# Single-residue changes in a nanobody designed against L-rhamnose mutarotase

The target was L-rhamnose mutarotase from Microbacteriaceae.

Target sequence: MNRFCYTFELLPGTIALYEQEHEQVWPGVVDAMRAAGIQDYSLFRRGHTVIAWGQSTRPLDEAFAELDADPANRRWSAYIRRLMHDPLDENGELLFAPEIWRMP

Starting nanobody (numbered sequentially, not by an antibody scheme): QVQLQESGGGLVQAGGSLRLSCAASGIILSDNSVAWYRQTPGKQRERIAIILPDGSTFYVDSVKGRFTISRDDAKNTMYLQMNSLIPEDTAVYYCNLLADDDDGPRTFWGRGTQVTVSS

The two are predicted to dock like this:
Amino acid sequence: MNRFCYTFELLPGTIALYEQEHEQVWPGVVDAMRAAGIQDYSLFRRGHTVIAWGQSTRPLDEAFAELDADPANRRWSAYIRRLMHDPLDENGELLFAPEIWRMP
Amino acid sequence: QVQLQESGGGLVQAGGSLRLSCAASGIILSDNSVAWYRQTPGKQRERIAIILPDGSTFYVDSVKGRFTISRDDAKNTMYLQMNSLIPEDTAVYYCNLLADDDDGPRTFWGRGTQVTVSS
């Protein structure tokens, strides 16, 4: 399993909307995540900070490249990222956090 | 406390226009995400338009190009301009405000205003 973590900040006034949108994520998005091999994907929020954690059965570069190419995920991402402050780095990639410790 | 009051509904012929208003008190609209929903008999409420604090707007496909959501910050009022109305637009229209609060998100609703589009 290839574990991942990334973070982003929600824009002022968008927390309630962000959480409401995840009550029913747009059709096809979860299917695209499963097709990319993603499992146990969770979103955590503290204040304006959102933490995404999950794992993939596939190498992460391949999994996220496939996900980024999926039409349903592209439409969802284009919308949902408008609620976020600078959610991508200068290379257009998610703000991945390295794993610094794992309990044995 | 927080109140949302819709107005501007009524009967209109197909092809016509209406403008709905949502006046807010007890909360600042421009600090929050504010939306229009509609509900037809026998169906769940559908969000059709939303305006974000930064002024960005989003629409469902069925109203794109015909409806325009807007906000007048000085009047603390949100609007929905509805053009080229069709009978399928017949519904109760609701104002909705999604507020961030120290204890988590809160949702506020207006009482609704009826729009009836005759063929």

All structures and binding effects described here were predicted by computation, and none was measured.

(1) P105V, in the binder's CDR3, was disfavored by the calculation relative to the starting design. Proline had rested against target A16, whereas the valine variant could not be placed reliably on the target. Valine is also nonpolar, so the loss may reflect the shape of the proline ring or its restraint of the loop backbone.

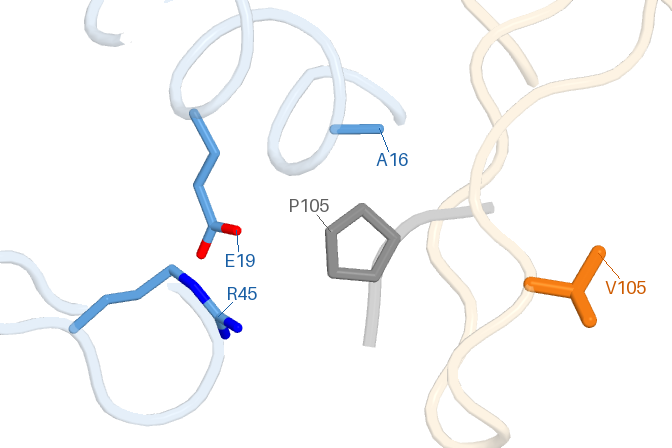
P105V laid onto the earlier pose, with the old side chain gray, the new one orange and target A16, E19 and R45 blue. Here and below, any dashes link polar atoms that lie close in one sampled model; some don't hold up in repeat predictions, and the text doesn't count them.

(2) With D100L, in CDR3, computed binding went down sharply. Aspartate had hydrogen-bonded to the backbone of target G13, T14, I15 and A16 and packed against G13 and I15. These residues lead into a helix, whose first turn typically exposes amide groups that suit a carboxylate. The variant had no dependable pose, probably because leucine cannot accept such bonds.

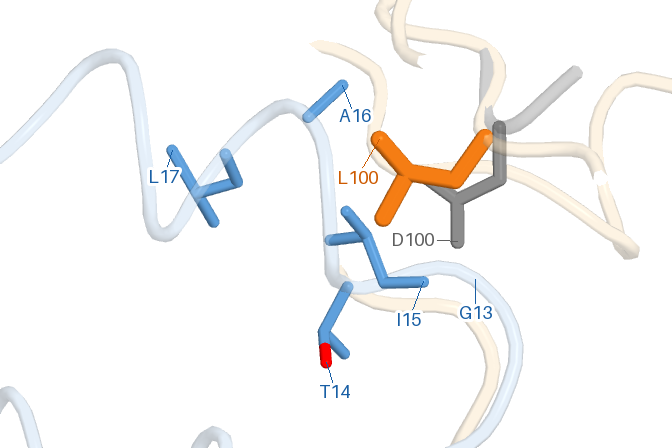
D100L overlaid on the earlier pose, with target G13 through L17.

(3) S33W, in CDR1, was expected to reduce affinity greatly. Serine had formed a hydrogen bond with the target G13 backbone and touched target L17. No convincing complex emerged with tryptophan, whose large ring was likely too bulky for a site so close to the target's main chain.

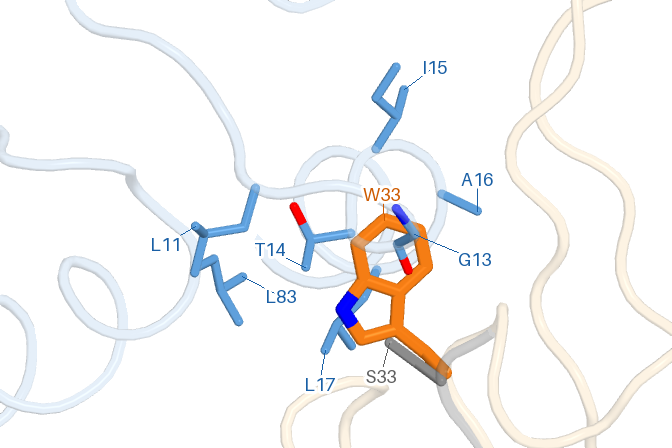
S33W superimposed on the earlier pose, near target G13, T14, L17 and L83.

(4) Computed binding went down with P105A. Alanine offers less surface than the proline that had met target A16, and the variant's placement was uncertain. Together with valine, this result suggested that a small nonpolar side chain was no substitute for the ring.

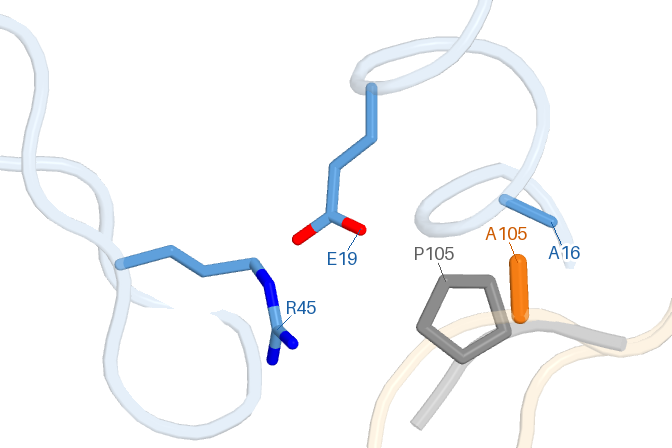
P105A with target A16, E19 and R45.

(5) F58V, in CDR2, left computed binding essentially unchanged. Phenylalanine had packed against target Y79 and R82, while valine only grazed R82. Elsewhere, binder N96 gained a hydrogen bond to target Q20 as binder R47 lost one, and binder L98 and P105 picked up contacts with target A16 and I15, respectively. These gains may have offset the missing ring. The change was not carried forward.

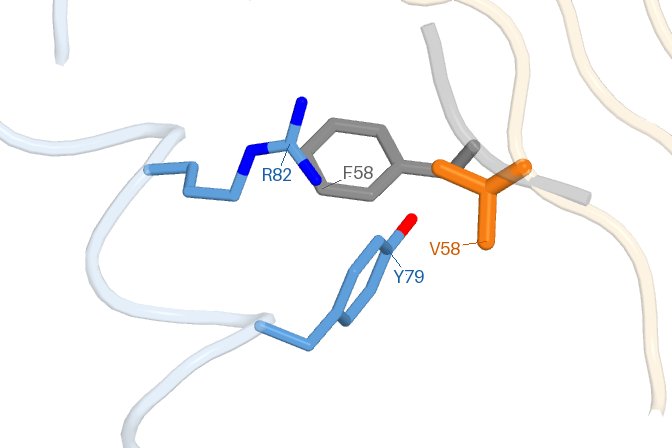
F58V beside target Y79 and R82.

(6) The calculation strongly disfavored D100S. Aspartate's bonds to the backbone of target G13 through A16 gave way to an unresolved binding mode. Serine can form hydrogen bonds, but it is shorter and uncharged, so polarity alone appeared insufficient at the end of this helix.

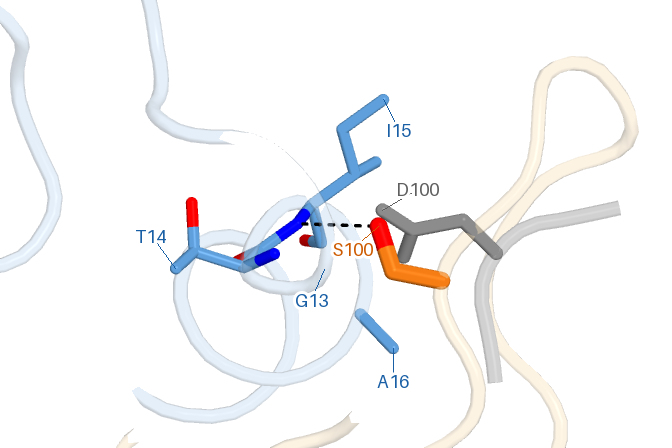
D100S with target G13, T14, I15 and A16.

(7) D31I, in CDR1, was expected to reduce affinity. Aspartate had made only glancing contact with target G13, and the isoleucine variant could not be positioned with confidence. So marginal a contact did not explain the result.

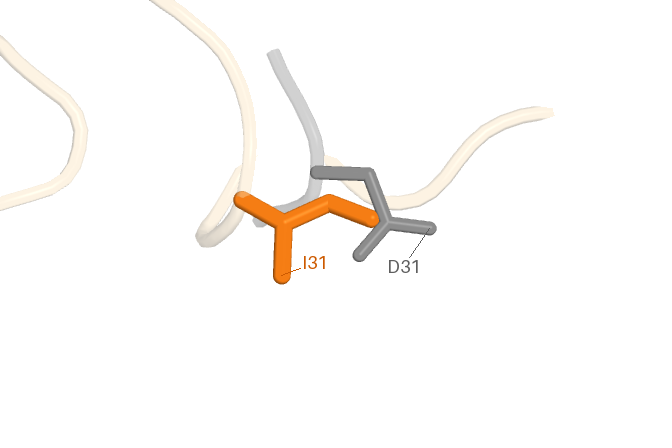
D31I, with no target residue near enough to be drawn.

(8) For F58S, computed binding went down steeply. The ring that had lain against target Y79 and R82 was removed, and no reliable arrangement was found. Because valine had been tolerated, the position seemed to need some nonpolar bulk, though not necessarily an aromatic ring.

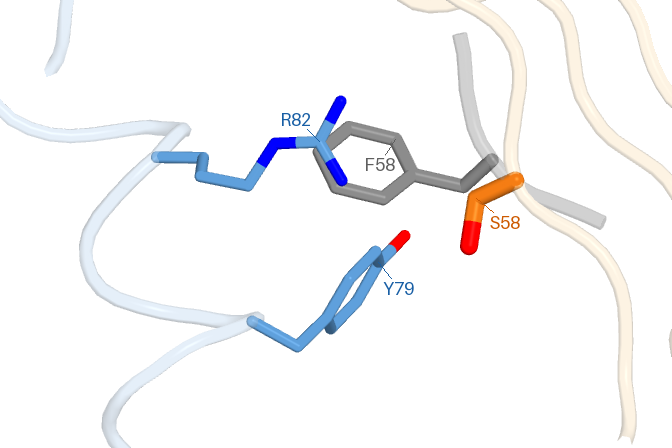
F58S beside target Y79 and R82.

(9) D100F was heavily disfavored by the calculation. Phenylalanine's side chain cannot reproduce aspartate's hydrogen bonds to the backbone of target G13 through A16, and the modelled complex was uncertain. Crowding may have contributed, although the serine result argued against size as the only cause.

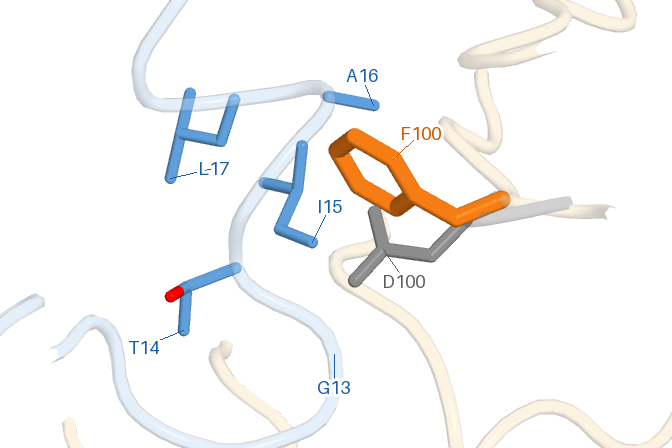
D100F laid onto the earlier pose, with target G13 through L17.

(10) D100M was expected to reduce affinity substantially. No trustworthy pose replaced the one in which aspartate met the target helix. Methionine bends more readily than leucine or phenylalanine, but flexibility apparently could not compensate for the missing carboxylate.

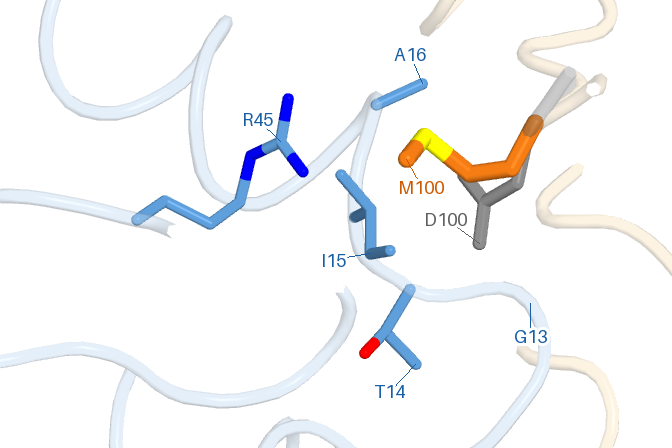
D100M overlaid on the earlier pose, with target G13 through A16 and R45.

(11) With S33I, computed binding went down markedly. Serine had fitted against target G13 and L17, whereas the isoleucine variant had no well-defined placement. Isoleucine might in principle pack against a leucine, but this result and that for tryptophan suggested little room for a larger side chain.

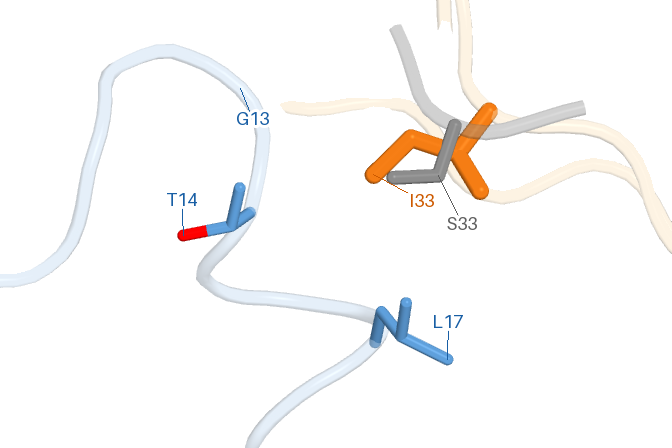
S33I near target G13, T14 and L17.

(12) P105F was strongly disfavored by the calculation. The compact proline against target A16 became a large aromatic residue, and the binding geometry was left in doubt. The penalty exceeded those for valine and alanine, perhaps because excess bulk compounded the loss of backbone restraint.

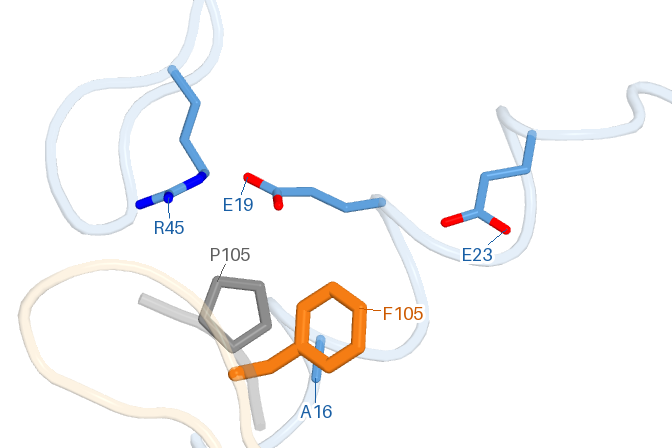
P105F with target A16, E19, E23 and R45.

(13) For D100Q, a large reduction in affinity was expected. Glutamine can accept hydrogen bonds, as aspartate presumably did from the backbone of target G13 through A16, yet it yielded no credible pose. Its extra length, its lack of charge or both may have been responsible. The starting sequence remained the best design so far.

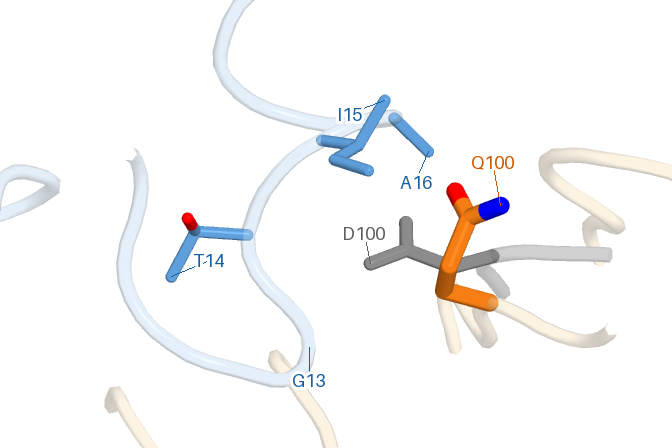
D100Q with target G13, T14, I15 and A16.

(14) N32R, in CDR1, was favored by the calculation. Asparagine had just brushed target G13, and arginine made no persistent target contact. Elsewhere, binder framework residues engaged target Q24, with Q44 packing against it and R45 forming a backbone hydrogen bond, while binder P53 gained contact with target T14. Binder S33 lost its bond to G13 and its packing against L17, and binder R47 lost its bond to target Q20. The benefit therefore seemed indirect, possibly from a shift in how the nanobody sat. This variant became the best design so far.

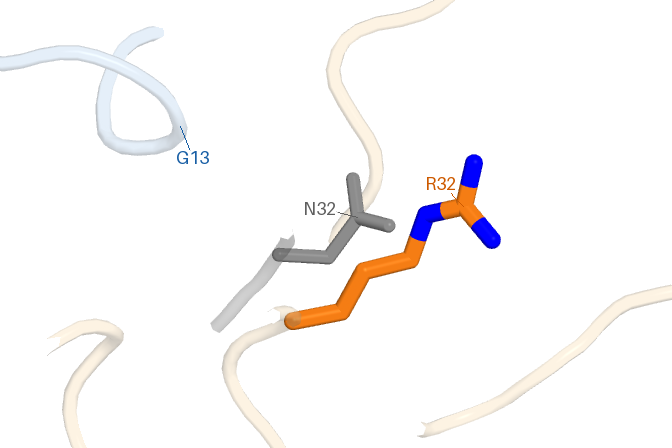
N32R with target G13.

(15) When I50V, in CDR2, was added to the N32R design, computed binding went up. Valine, one carbon smaller, kept isoleucine's contact with target L17. Binder S33 regained its packing against L17, and binder L52 and P53 gained contacts with target L83 and G13, respectively, although a salt bridge between binder D54 and target R82 was lost. The smaller side chain may have let its neighbors settle closer to the target. Both changes were carried forward.

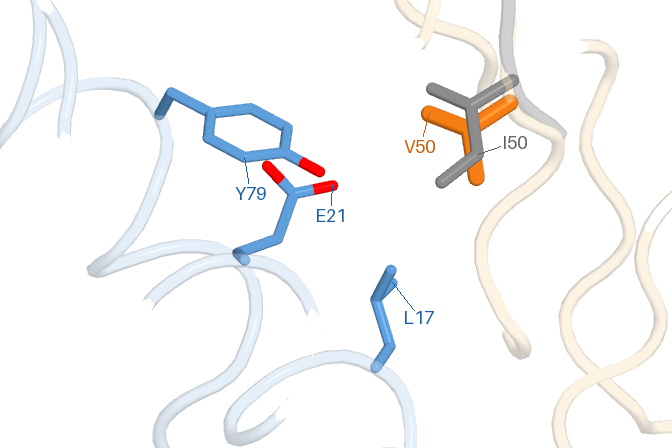
I50V among target L17, E21 and Y79.

(16) D100L, made in the design carrying N32R and I50V, was expected to reduce affinity greatly. Aspartate had retained its bonds to the backbone of target G13 through A16, and leucine again left the pose undetermined. The gains elsewhere had apparently not lessened the dependence on this carboxylate, and the change was discarded.

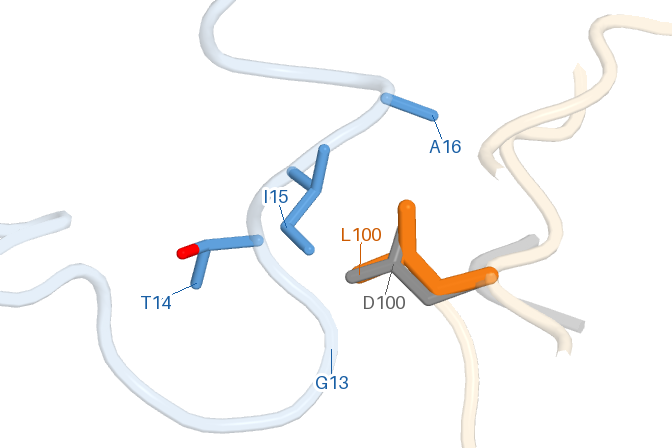
D100L superimposed on the earlier pose, with target G13 through A16.

The best design overall carried N32R and I50V. The calculation favored it strongly over the starting design, and its interface was predicted with moderate confidence.

Final sequence: QVQLQESGGGLVQAGGSLRLSCAASGIILSDRSVAWYRQTPGKQRERIAVILPDGSTFYVDSVKGRFTISRDDAKNTMYLQMNSLIPEDTAVYYCNLLADDDDGPRTFWGRGTQVTVSS

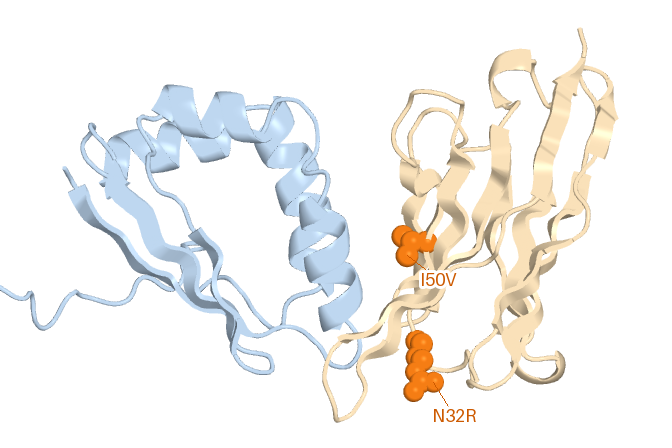
The whole final complex, with the target pale blue, the binder pale orange and the side chains changed by N32R and I50V as orange spheres.

Against this target, the predictions most clearly favored aspartate at binder position 100, bonded to the backbone of target G13 through A16. Nearby, they favored nonpolar packing against target I15, A16 and L17, supplied by binder P105, L98 and V50, with a small serine at position 33. Valine was preferred to isoleucine at position 50, and arginine to asparagine at position 32, the latter without a steady contact of its own. Position 58 appeared to need a hydrophobic side chain: phenylalanine lay against target W26 and Y79 in the final model, and valine had been tolerated in the starting design.

The rest of the modelled interface was not tested by substitution. Binder Y37 and N96 hydrogen-bonded to target Q20, binder R47 paired with target E21 and bonded to Y79, and binder Q44 and R45 met target Q24. In CDR2, S56 and the T57 backbone bonded to target R82, L52 packed against target R82 and L83, and P53 against target G13 and T14.

The predictions argued against nonpolar or neutral polar replacements for binder D100, bulky residues at position 33, loss of proline at 105, serine at 58 and isoleucine at 31.